Q: The target is a HypC/HybG/HupF family hydrogenase formation chaperone from Rhodoblastus sp.

Target sequence: MCMGTPMTVVESDEMVAQCRRGAEMRRISMALVGAQPPGACVLVHLDTAVRVLEADEARMIDEALEGLAAAMRGEPFEHRFADLQGAIPTLPEPPR

Starting minibinder: QLERLKKVARLFRALFPPETLIFLMGHLYEAAKELPPEERRELTRDIDYYRDEAEAAVAREAAAKKHQ

Predicted complex (target, then binder):
């Protein structure tokens, strides 16, 4: 389905970049966003950079994904979400 | 475990704008696969609701841009 993941650009031209996430390196299409400097963050979906991310946005996504992983493991997780912006906005009502 | 993942889905919905959220839904669907079938259906129902809401919001924004 739609599994977007932040990655960091290592080197890039207008069409292709080498991007890193942790120890993983992948070739990513840059056709939608163009060349990016080393250290730039992009949201990768289906081996394509679909958005350039500000560092804060990338950090928020990474923390949210870590929170999901912690919840799956049965570990404390809520603090990761509370820390993302200093305060959580009003939570939506859960679907019925 | 189900209640924790339902809360994570609510938190994702609260924190991310629709255009970002739709790219993150797959992570929630993958997490749901770890649940027994009845619980998986319940969580998936929540995830579907948030996905449909986000897609509608993206579509409304796209339509608004065509009128400019």

A: All structures and outcomes here are computed predictions, untested by experiment.

Q: What do the binder mutations I22→F and D46→L do together?

A: Predicted affinity is about the same, so the starting design remains the running best. In helix 2, phenylalanine rests against target C2, which isoleucine only grazes. Position 46, in helix 3, has no consistent target contact either way.

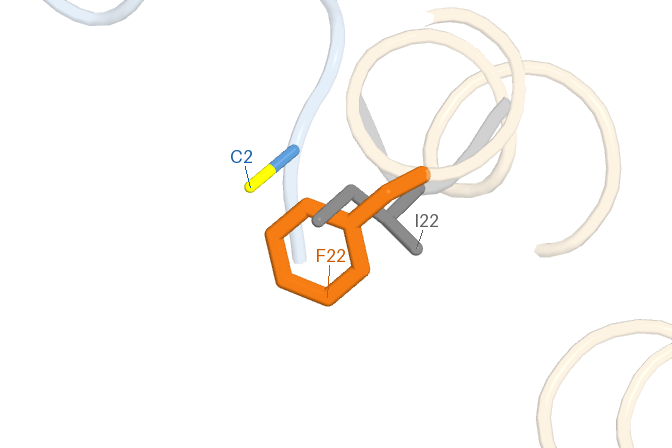
I22→F beside target C2, with the old side chain gray, the new one orange and target residues blue. Dashes in these pictures mark polar contacts in a single prediction; some don't hold up in repeat predictions, and the text doesn't count them.

Q: How about F16→M with Y50→I?

A: This variant is a poorer predicted binder and is dropped. The binder's loop residue F16 lies against target M60, I61 and A64, whereas methionine meets target L84 instead. In helix 3, position 50 loses its faint contact with target E93 and P94. Either mutation could be responsible.

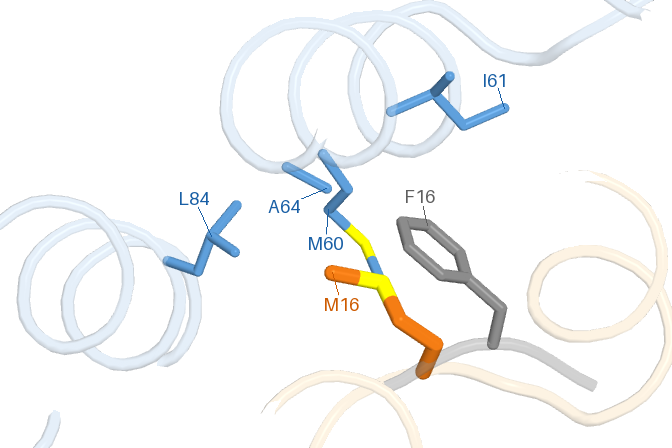
F16→M with target M60, I61, A64 and L84.

Q: What happens with L15→R, in helix 1?

A: Predicted affinity is higher, making this the running best. Leucine touches target F81 and L84. Arginine keeps the F81 contact, reaches target M60, hydrogen-bonds to the backbones of target M60 and R80, and forms a salt bridge with target D83. Its long stem and charged tip probably suit this partly greasy, partly polar site.

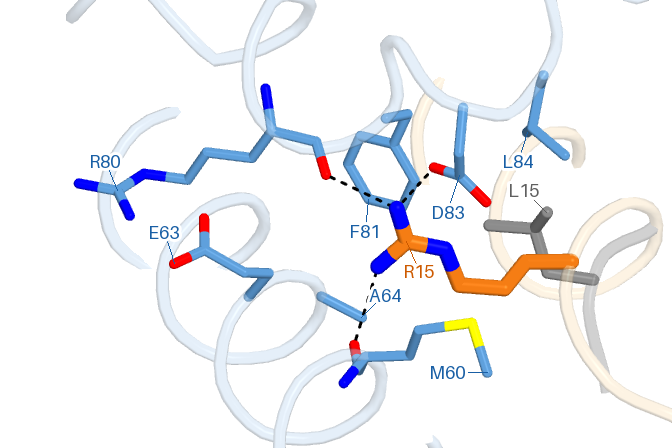
L15→R among target M60, R80, F81, D83 and L84.

Q: And A31→M, in helix 2?

A: It makes little difference to predicted affinity, so alanine stays. Both residues touch target L68 and M72, so the longer side chain finds no new partner, while binder L28 loses contact with target L68.

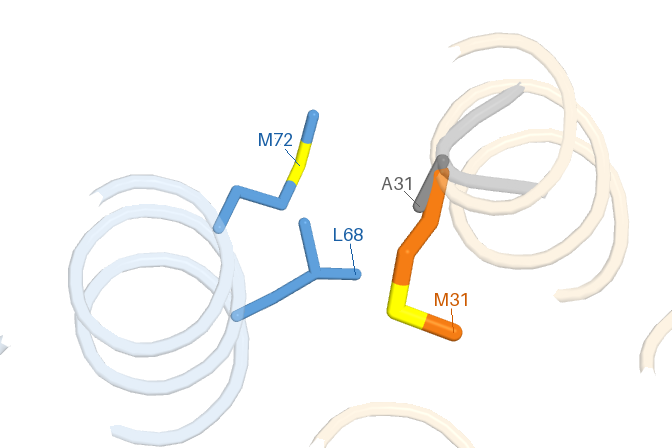
A31→M beside target L68 and M72.

Q: What about Q1→V, at the binder's N-terminus?

A: Predicted affinity is lower, and glutamine is retained. It brushes target M72, while valine makes no lasting contact. So small a difference does not clearly explain the result.

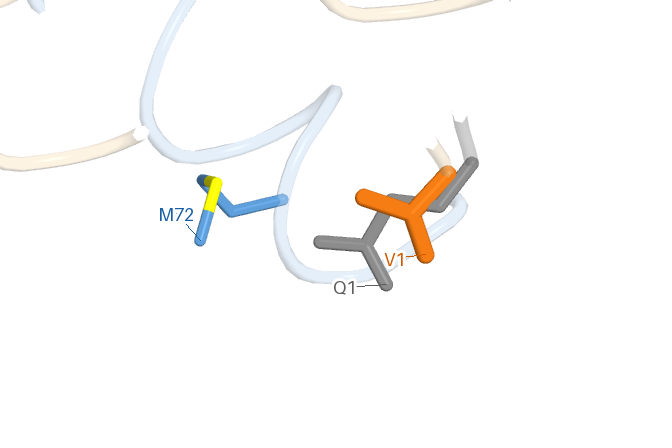
Q1→V near target M72.

Q: How does T20→N, in helix 2, fare?

A: It gives a better predicted binder and becomes the running best. Both residues hydrogen-bond to target R51 and E57, though threonine's contact with target I61 is lost. Binder E19 now meets target R51, and binder E30 meets target M1. The amide may fit the charged pair more comfortably, but the hydrogen-bond partners alone do not explain the gain.

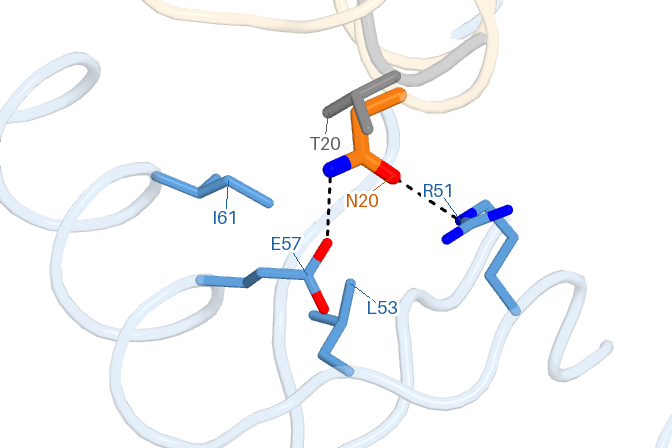
T20→N with target R51, L53, E57 and I61.

Q: What does the neighboring E19→H do?

A: Predicted affinity hardly moves, and glutamate stays. Histidine leans on target R51 as glutamate does and adds a hydrogen bond to it, with no evident benefit.

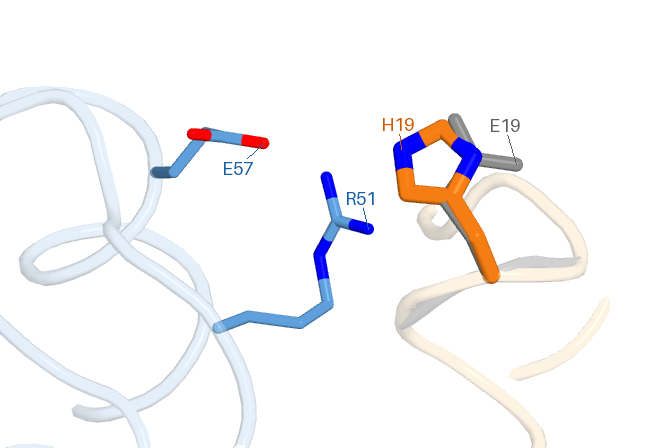
E19→H near target R51 and E57.

Q: And F23→L, further along helix 2?

A: The variant is a comparable predicted binder and is not adopted. Leucine preserves the contacts with target C2, L43, V50 and R51, plus the backbone hydrogen bond to target G4. An aromatic ring therefore seems unnecessary here.

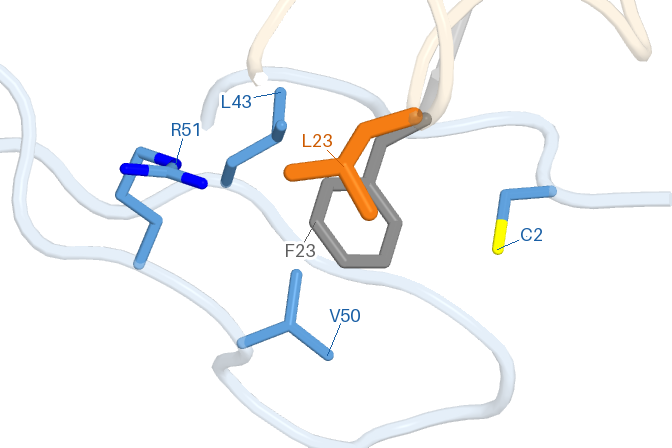
F23→L among target C2, L43, V50 and R51.

Q: What comes of L28→F, in the same helix?

A: A poorer predicted binder results, so leucine remains. Either side chain touches target L68, but binder F23 now loses target C2 and R51 and picks up target H45. The bulkier ring may shift how the helix sits.

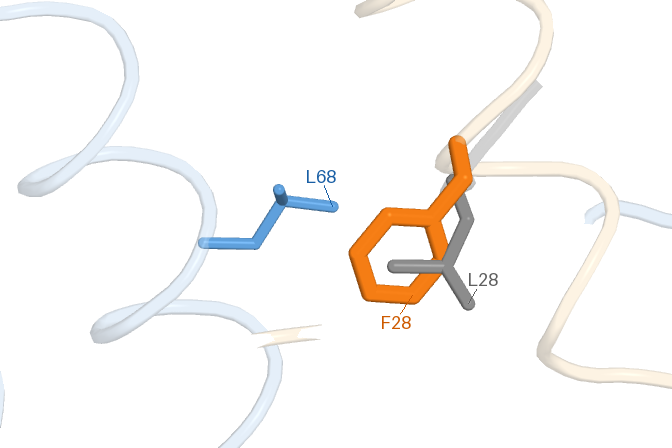
L28→F beside target L68.

Q: What if F16→I and E30→W come together?

A: The pair has higher predicted affinity, and both enter the running best. Isoleucine only skims target A64, giving up the ring's contacts with target M60 and I61. In helix 2, tryptophan lies against target M3, whereas glutamate touches target M1 and M3. Binder K7, R10 and L11 gain target L91, P94 and F77, respectively, although binder R15 loses its salt bridge. Helix 1 may settle more favorably, but this variant alone cannot separate the mutations.

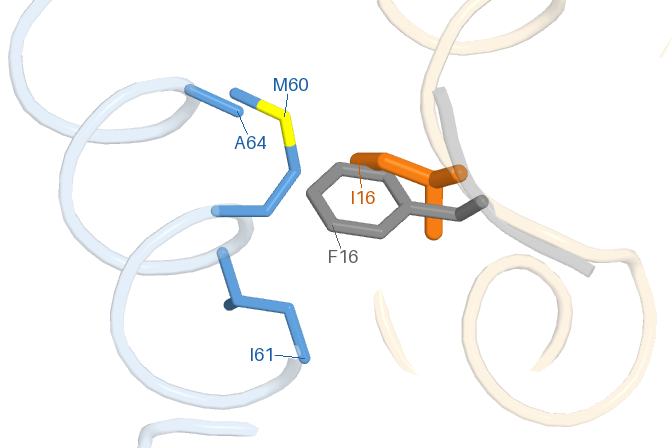
F16→I with target M60, I61 and A64.

Q: How about R10→Y, in helix 1?

A: Predicted affinity is essentially level, so arginine stays. It runs along target L91, P92 and P94 and hydrogen-bonds to the P92 backbone. Tyrosine retains only L91, suggesting that those other contacts with the target's tail are dispensable.

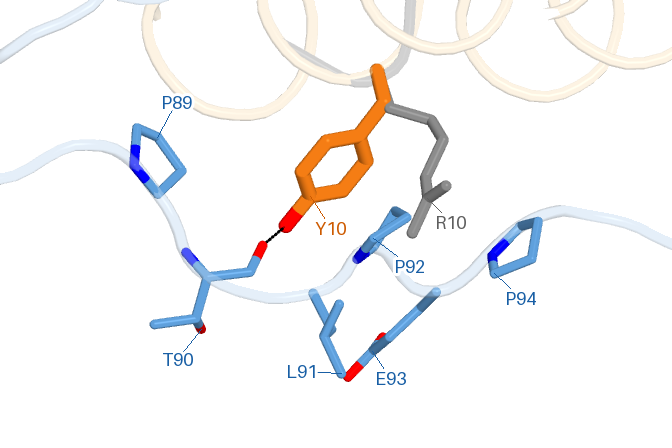
R10→Y alongside target residues P89 through P94.

Q: And L5→V, also in helix 1?

A: This is a poorer predicted binder and is set aside. Leucine lightly touches target L68, A71 and M72, while valine sits against M72. Binder K7, R10 and L11 lose target L91, P94 and F77, though other contacts appear. Valine branches at its beta carbon, next to the backbone, which may make it less suitable for this helix.

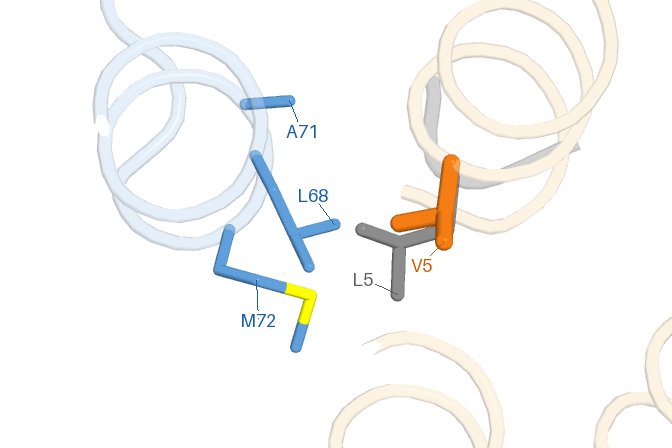
L5→V near target L68, A71 and M72.

Q: What do Q1→F and G26→I do together?

A: Predicted affinity is far lower, and neither is kept. Phenylalanine touches target M72 but lacks the hydrogen bond that glutamine makes to its backbone in the running best. In helix 2, isoleucine meets target M3, and the backbone hydrogen bonds from binder G26 to target C2 and binder F23 to target G4 disappear. Glycine plausibly lets the target's N-terminus approach closely, though neither mutation is tested alone.

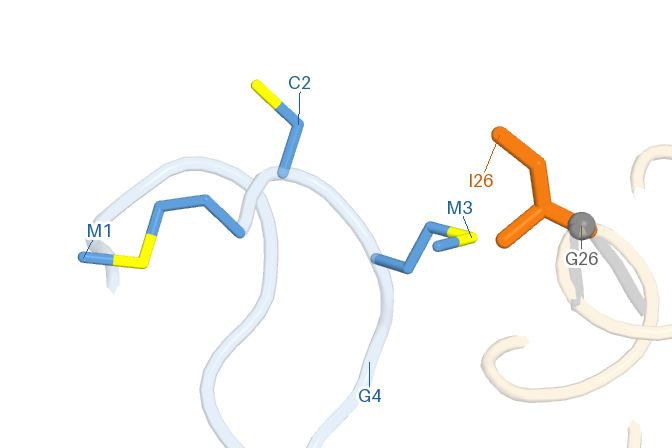
G26→I with target M1, C2, M3 and G4.

Q: What about E19→R?

A: There is no appreciable change in predicted affinity, and the running best stands. Arginine keeps the contact with target R51 and adds a salt bridge to target E57. Repulsion from the similarly charged R51 may cancel that gain.

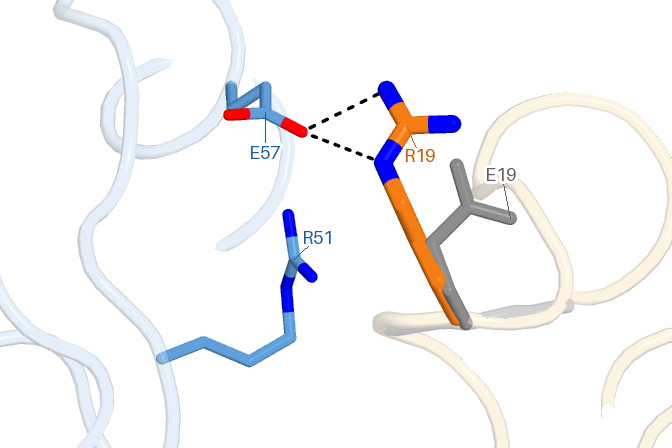
E19→R near target R51 and E57.

Q: How does F23→I fare?

A: It is a much poorer predicted binder, so phenylalanine stays. Isoleucine keeps target L43, V50 and the backbone bond to target G4, but trades target C2 and R51 for H45. Since leucine is tolerated, the likely problem is shape: beta branching may fit this helical position badly.

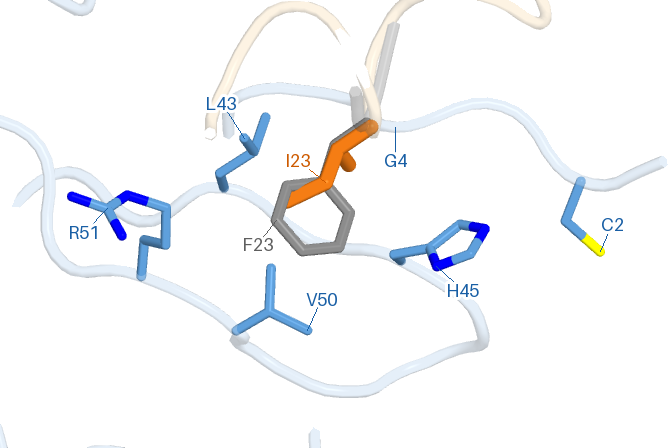
F23→I among target C2, G4, L43, H45, V50 and R51.

Q: And I16→F, restoring the original loop residue?

A: Predicted affinity is lower, so isoleucine stays. The ring regains target M60, I61 and A64, but binder K7 and R10 lose target L91, and R10 also loses target P94, while other tail contacts form. With binder W30 unchanged, this isolates a preference for isoleucine in this background, perhaps through the placement of helix 1.

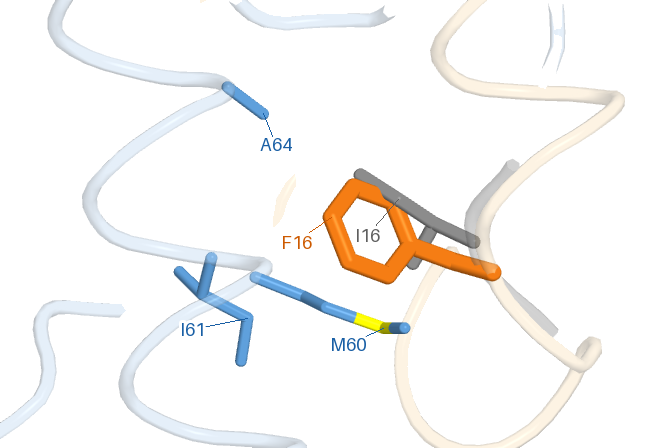
I16→F with target M60, I61 and A64.

Q: Which design is best overall?

A: The one carrying L15→R, F16→I, T20→N and E30→W. It is a far better predicted binder than the start, with a confidently modelled interface.

Its sequence: QLERLKKVARLFRARIPPENLIFLMGHLYWAAKELPPEERRELTRDIDYYRDEAEAAVAREAAAKKHQ

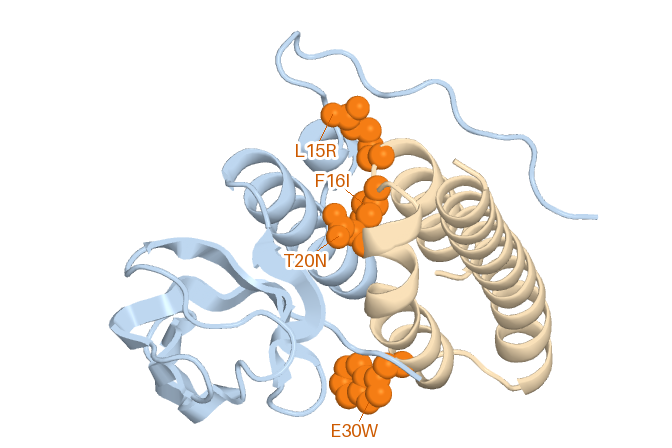
The final complex, with the target pale blue, the binder pale orange and side chains that differ from the start as orange spheres.

Q: What does this target want from a binder?

A: The predictions favor a hydrophobic face across two helices. Binder V8, L11, F12 and L28 cover the patch around target L68, F77 and F81. Binder position 23 suits phenylalanine or leucine against target L43 and V50, while binder G26 and H27 hydrogen-bond to the target's N-terminal backbone, where glycine probably leaves needed room.

Around that face, they favor arginine at binder position 15 near target F81 and D83, asparagine at 20 beside target R51 and E57, and isoleucine over phenylalanine at 16 when binder W30 is present.

They disfavor valine at binder positions 1 and 5, phenylalanine at 28, and especially isoleucine at 23 or the combination of Q1→F and G26→I. Extra contacts alone, as at binder position 19, do not ensure higher predicted affinity.